User: What surface does this minibinder cover on its target, a MerR family transcriptional regulator from Bacillota?

Target sequence: MRIKEVSKRFNVSITALRYYEKVGLFEDVNRVNGIREYEDKDIERLSLILTLKNIGLSNETILKYIELNEQGAHTKKQQIQVLKLERQKLLDSIHNQQKNIDSLDYLIYQLKDKEKIKHGEQK

Starting binder: SMTPREQLKMRLEDALGEYFQTGNAAAINATLAAAARVTPELFEELAMTAVTTIIEVEADDREEEKEERVENGEPPDA

Computed backbone of the complex, before any changes:
């Protein structure tokens, strides 16, 4: 698959794809007569990179996970551990947002309670 | 834990990715401004890295387009 088709299918710019290869997210993309040919392994790697980027993982963590994944089944426990650590970070963020919602609910309640007191003091 | 230099280098990598994807350089500029607040030398280092990276990616783009035109039967540099 050529870079223009990859760019369209994954909604990633051509220059971003070139940059991903330059920083090591892709290694050894085959070239036929100087033109990149993305193989099935490259497409699987790109799909994984984009999934992890959408979750919010850093490039460093993405590289670590992908290197483990490419080593095969004997690294499955290590792969799971990387993903569990990232899952825990997401859970912590959710809990923090829940605390923020609780704070807003309390402020809204206080405003409604103050309004009730103000109306009750009309005389 | 990471030094300010290491943190800003990672920020620059993310900012360059955003630039190549969207054309928006705002994160590059913010990263370079932060580097300047640390030292002038760090600003110069990261600015040169950014310019060099952009030039290299654009040169790769031009070279592959040239090879694609040759494959399609077009003259290589007209």
């Amino acid at each position: 698959m050529r870079i223009k088709e990859v760019s369209k299918r994954f909604n990633v710019s051509i220059t971003a794809l070139r940059y991903y290869e330059k920083v090591g997210l892709f290694e050894d993309v085959n070239r036929v007569n100087g033109i990149r040919e993305y193989e099935d392994k490259d497409i699987e790697r790109l799909s994984l990179i984009l999934t992890l980027k959408n979750i919010g993982l850093s490039n460093e963590t993405i590289l670590k996970y992908i290197e483990l994944n490419e080593q095969g089944a004997h690294t499955k426990k290590q792969q799971i551990q990387v993903l569990k650590l990232e899952r825990q970070k997401l859970l912590d963020s959710i809990h923090n947002q829940q605390k923020n919602i609780d704070s807003l609910d309390y402020l809204i309640y206080q405003l409604k309670d103050k309004e009730k007191i103000k109306h009750g003091e009309q005389k | 834990s990471m030094t300010p230099r290491e943190q800003l280098k990672m920020r620059l990598e993310d900012a360059l990715g955003e630039y190549f994807q969207t054309g928006n350089a705002a994160a590059i500029n913010a990263t370079l401004a932060a580097a300047a607040r640390v030292t002038p030398e760090l600003f110069e280092e990261l600015a040169m890295t950014a310019v060099t990276t952009i030039i290299e990616v654009e040169a790769d783009d031009r070279e592959e387009e040239k090879e694609e035109r040759v494959e399609n039967g077009e003259p290589p540099d007209a």

Expert: It covers a helix carrying the target's T15, R18, Y19 and K22, along with loops around N11 to S13 and G34 to R36. The patch is rich in positive charge, and the 78-residue binder meets it with helices 1 and 3. All structures and mutation effects here come from computer prediction, not measurement. Each candidate is compared with the template, the best design so far.

User: What does E64Q do?

Expert: The binder's E64, in helix 3, forms salt bridges with target R18 and R36, rests against I35 and hydrogen-bonds to the R36 backbone. The candidate comes out behind in the prediction. It has no reliable placement, so the lost negative charge is only a plausible cause.

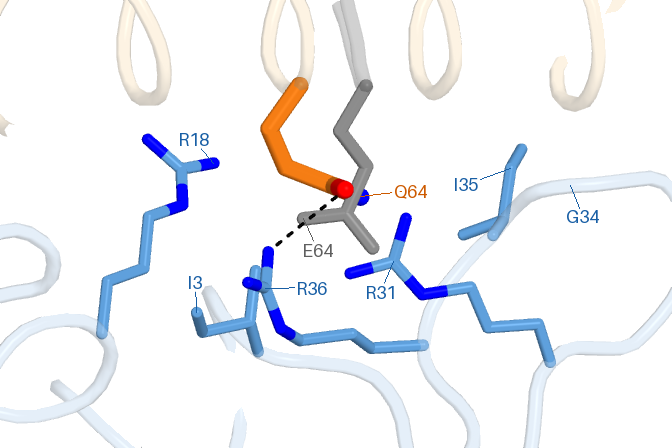
E64Q near target R18, I35 and R36, with the old side chain gray, the new one orange and target residues blue. These views use one predicted model apiece and draw its polar contacts as dashes; the text goes by what most predictions agree on, which may be fewer bonds.

User: And E64W?

Expert: This replaces the same arginine-bridging glutamate, and it too falls behind. The docking is uncertain, but a bulky neutral ring presumably cannot stand in for a carboxylate.

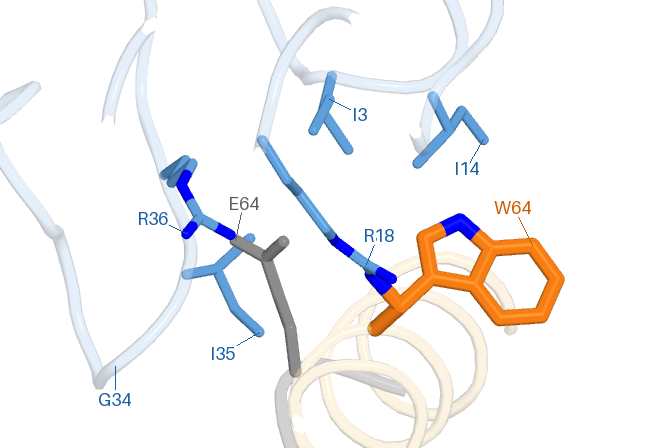
E64W with target R18, I35 and R36.

User: What about M10S, in helix 1?

Expert: The binder's M10 only grazes target E60. Serine comes out far ahead, and this candidate becomes the template. S10 also just brushes E60, but nearby binder residues gain contacts: M2 meets target E60, D14 meets S58, and E13 makes a backbone hydrogen bond with N59. Removing the long methionine may let helix 1 settle closer.

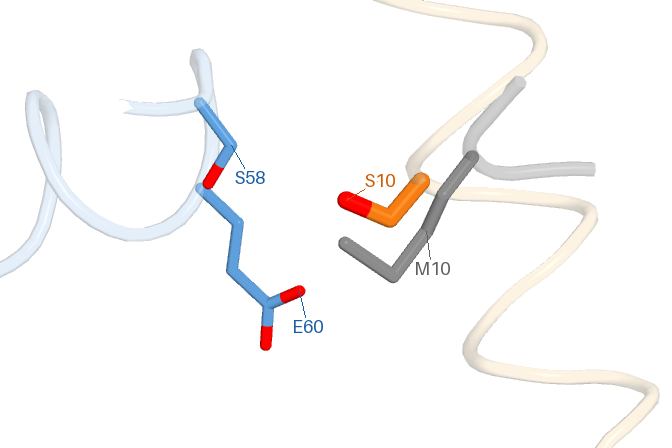
M10S with target S58 and E60.

User: How does A59R fare?

Expert: The binder's A59, in helix 3, has no consistent contact with the target. The prediction puts the mutation far behind. Arginine finds no steady partner either, while contacts shift elsewhere, including loss of the bond from binder E13 to target N59. Local contacts do not explain the drop.

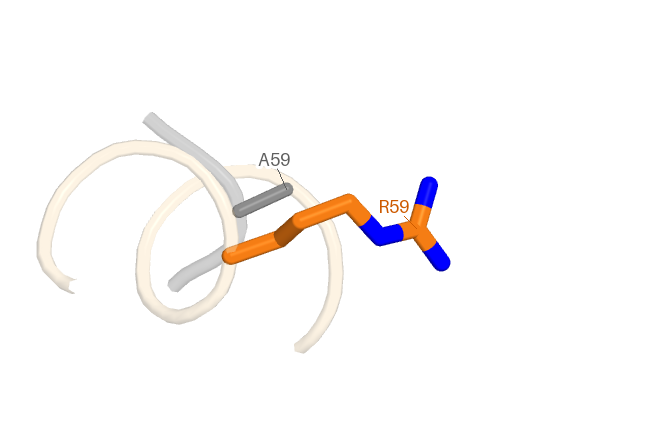
A59R, with no target residue near enough to draw.

User: What happens with E64D?

Expert: The template's E64 reaches target R18, I35 and R36. Aspartate lands far behind. It keeps both salt bridges but loses I35 and the hydrogen bond to the R36 backbone, which suggests that this position needs reach as well as charge.

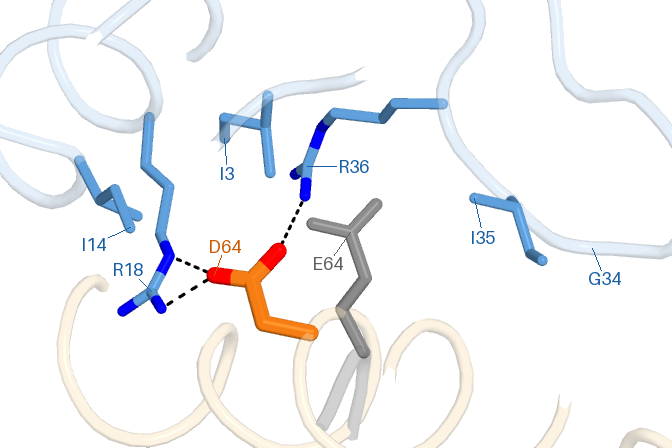
E64D beside target R18, I35 and R36.

User: And D61E?

Expert: The binder's D61, in helix 3, lies against target R18 in a salt bridge. The candidate comes out about level, so the template stays. Glutamate preserves that pairing, although binder D60 loses its own bridge to R18 and some contacts with target T15 go. Either acid appears to fit.

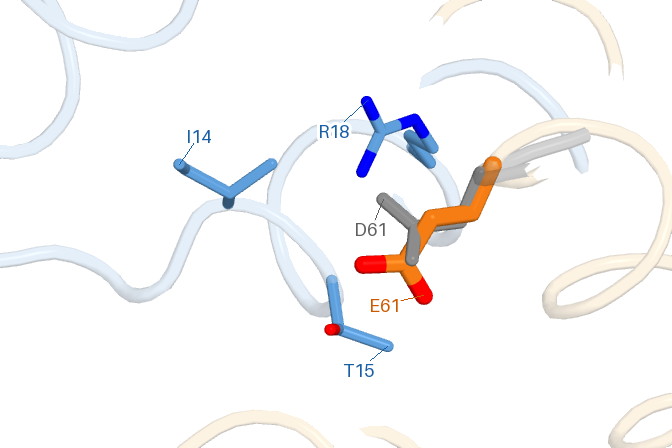
D61E with target I14, T15 and R18.

User: What does T53E do?

Expert: In helix 3, the binder's T53 nestles against target Y19 and K22. This mutation trails by a wide margin. Glutamate gains a salt bridge to K22 but leaves Y19, and binder F20 and V57 each lose a contact with target T15. The close fit against the tyrosine seems worth more than an added charge pair.

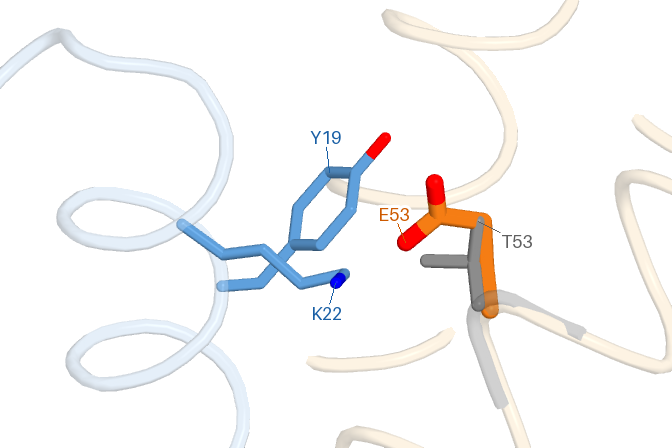
T53E with target Y19 and K22.

User: How about D14E?

Expert: The binder's D14, in helix 1, touches target S58 and hydrogen-bonds to the N59 backbone. The prediction is essentially unchanged, and D14 is retained. Glutamate gives up S58 but holds the backbone bond, which may be the contact that matters.

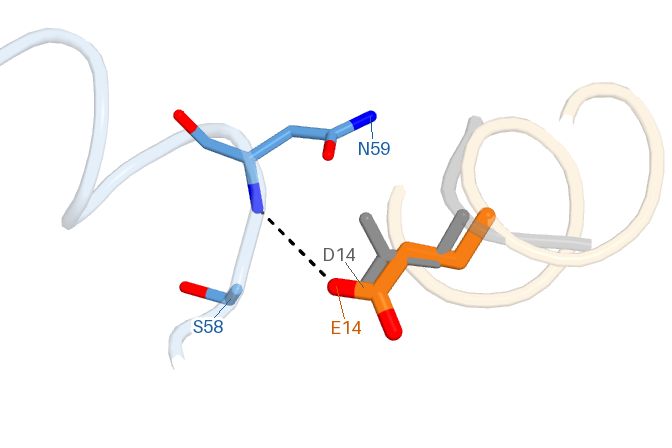
D14E with target S58 and N59.

User: What does E64Q do now that the template carries M10S?

Expert: E64 still bridges target R18 and R36 in this template. Glutamine comes out far behind, again without a dependable binding position. Since it is nearly the size of glutamate, the missing charge is the likely reason.

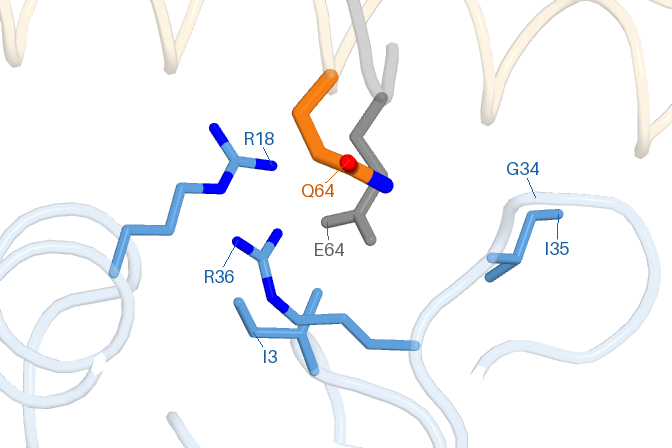
E64Q in the M10S template, with target R18, I35 and R36.

User: And D14T?

Expert: This replaces the aspartate that meets target S58 and the N59 backbone. The candidate ends up behind. Threonine only skims S58 and lacks the N59 bond, probably because its short, branched side chain cannot offer an acceptor where either acid can.

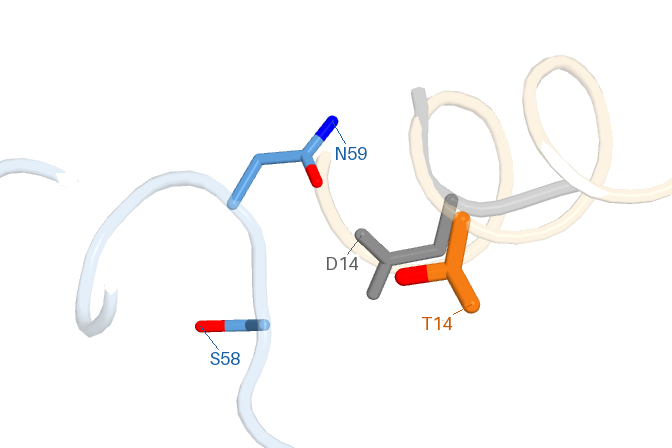
D14T beside target S58 and N59.

User: What about Q21I?

Expert: The binder's Q21, in helix 1, hydrogen-bonds to the backbone of target N11 and S13 and leans on V12. Isoleucine falls far behind in the prediction. The complex is too uncertain to read contacts from, but a hydrocarbon side chain cannot make those bonds, which may anchor this end of the helix.

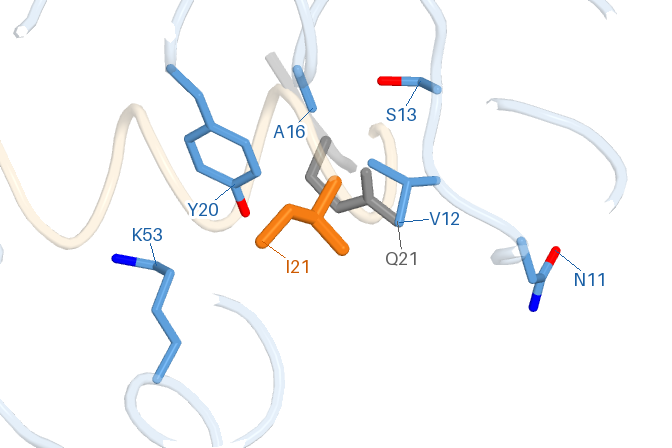
Q21I with target N11, V12 and S13.

User: How does E67A fare?

Expert: The template's E67, in helix 3, sits against target I35 without a salt bridge. Alanine comes out ahead and joins M10S in the template. It contacts both G34 and I35, though binder E68 loses its bridge to target K4. A small nonpolar side chain probably suits the close approach to this loop.

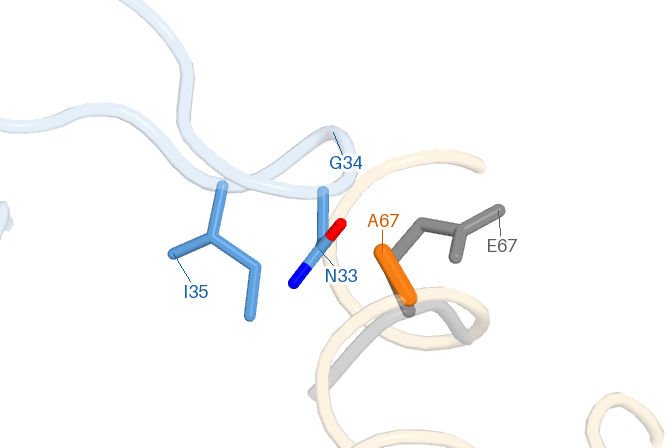
E67A with target N33, G34 and I35.

User: What happens with E13S?

Expert: The binder's E13, in helix 1, makes backbone hydrogen bonds with target Y19 and N59. The prediction places serine ahead, so it is carried forward too. The backbone bonds remain, and the side chain adds hydrogen bonds to both residues. Its short hydroxyl seems well positioned for these nearby polar groups.

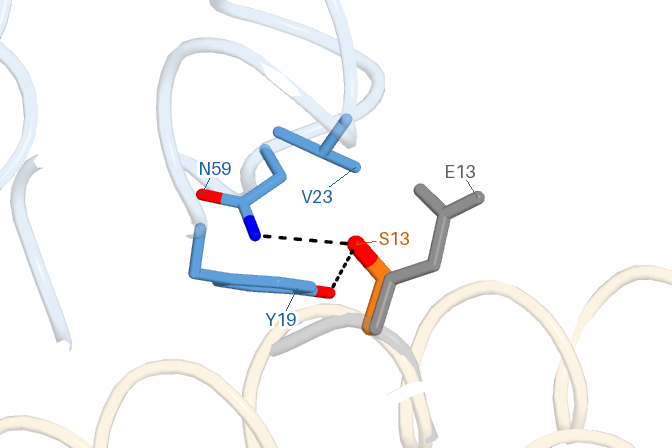
E13S with target Y19, V23 and N59.

User: And D60Q?

Expert: The binder's D60, in helix 3, forms salt bridges with target R18 and R36. This candidate comes out far behind. Glutamine makes only glancing contact with either arginine, suggesting that the pair needs a negative charge here.

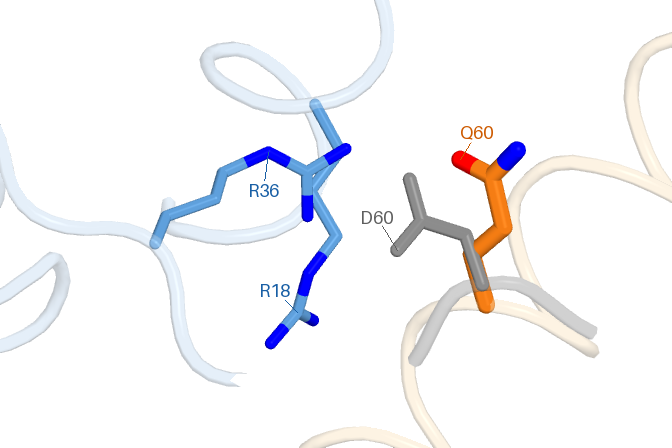
D60Q with target R18 and R36.

User: What does E56Y do?

Expert: The binder's E56, also in helix 3, lies along target K22 and pairs with its charge. The result is roughly a tie, and the template keeps E56. Tyrosine still touches K22, while binder V57 picks up contact with target R18. This salt bridge appears dispensable, at least when a ring can cover the lysine.

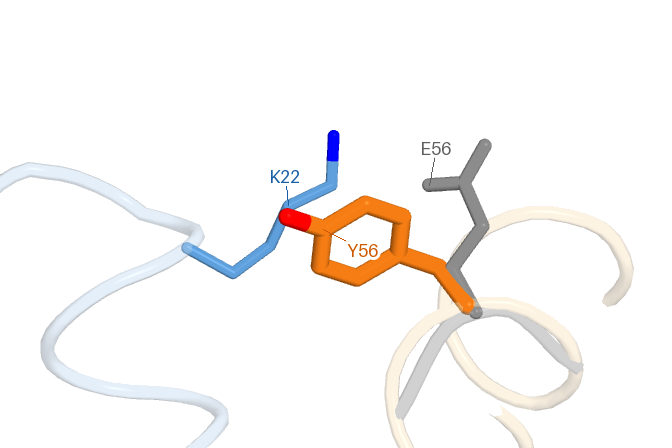
E56Y with target K22.

User: How about D61P?

Expert: The binder's D61 is salt-bridged to target R18. Proline drops far behind. It touches R18 without the charge pairing, and binder D60 and E64 each lose an interaction with that arginine. Proline lacks a backbone amide hydrogen and may distort helix 3, an effect that cannot be separated here from the lost charge.

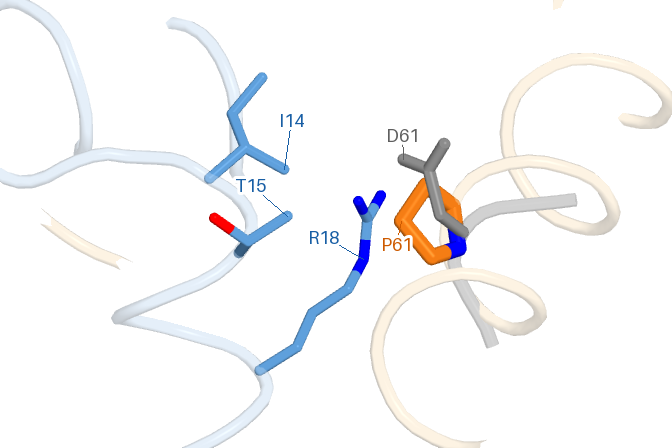
D61P with target I14, T15 and R18.

User: Which design ranks highest overall?

Expert: The one carrying M10S, E13S and E67A. It comes out far ahead of the start, with a confidently predicted interface.

Its sequence: SMTPREQLKSRLSDALGEYFQTGNAAAINATLAAAARVTPELFEELAMTAVTTIIEVEADDREEEKAERVENGEPPDA

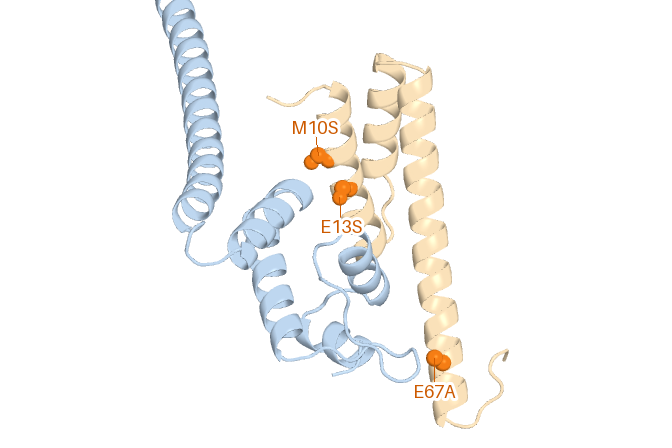
The whole final complex, with the target pale blue, the binder pale orange and the side chains changed by M10S, E13S and E67A as orange spheres.

User: So what does this target want from a binder?

Expert: The predictions favor an acidic cluster on helix 3 facing target R18 and R36: aspartate at 60, either acid at 61, and glutamate at 64 for both charge and reach. Binder L16, F20, T53 and V57 surround target Y19 in the model, though of these only T53 is varied.

On helix 1, they favor hydrogen-bonding side chains: glutamine at 21 for the target's N11 to S13 loop, serine at 13 for target Y19 and N59, and an acid at 14 for the N59 backbone. Small residues suit the edges, with serine at binder position 10 and alanine at 67, while 56 accepts glutamate or tyrosine.

They disfavor neutralizing the binder's acidic cluster, shortening E64, or placing proline at 61, glutamate at 53, arginine at 59, threonine at 14 or isoleucine at 21.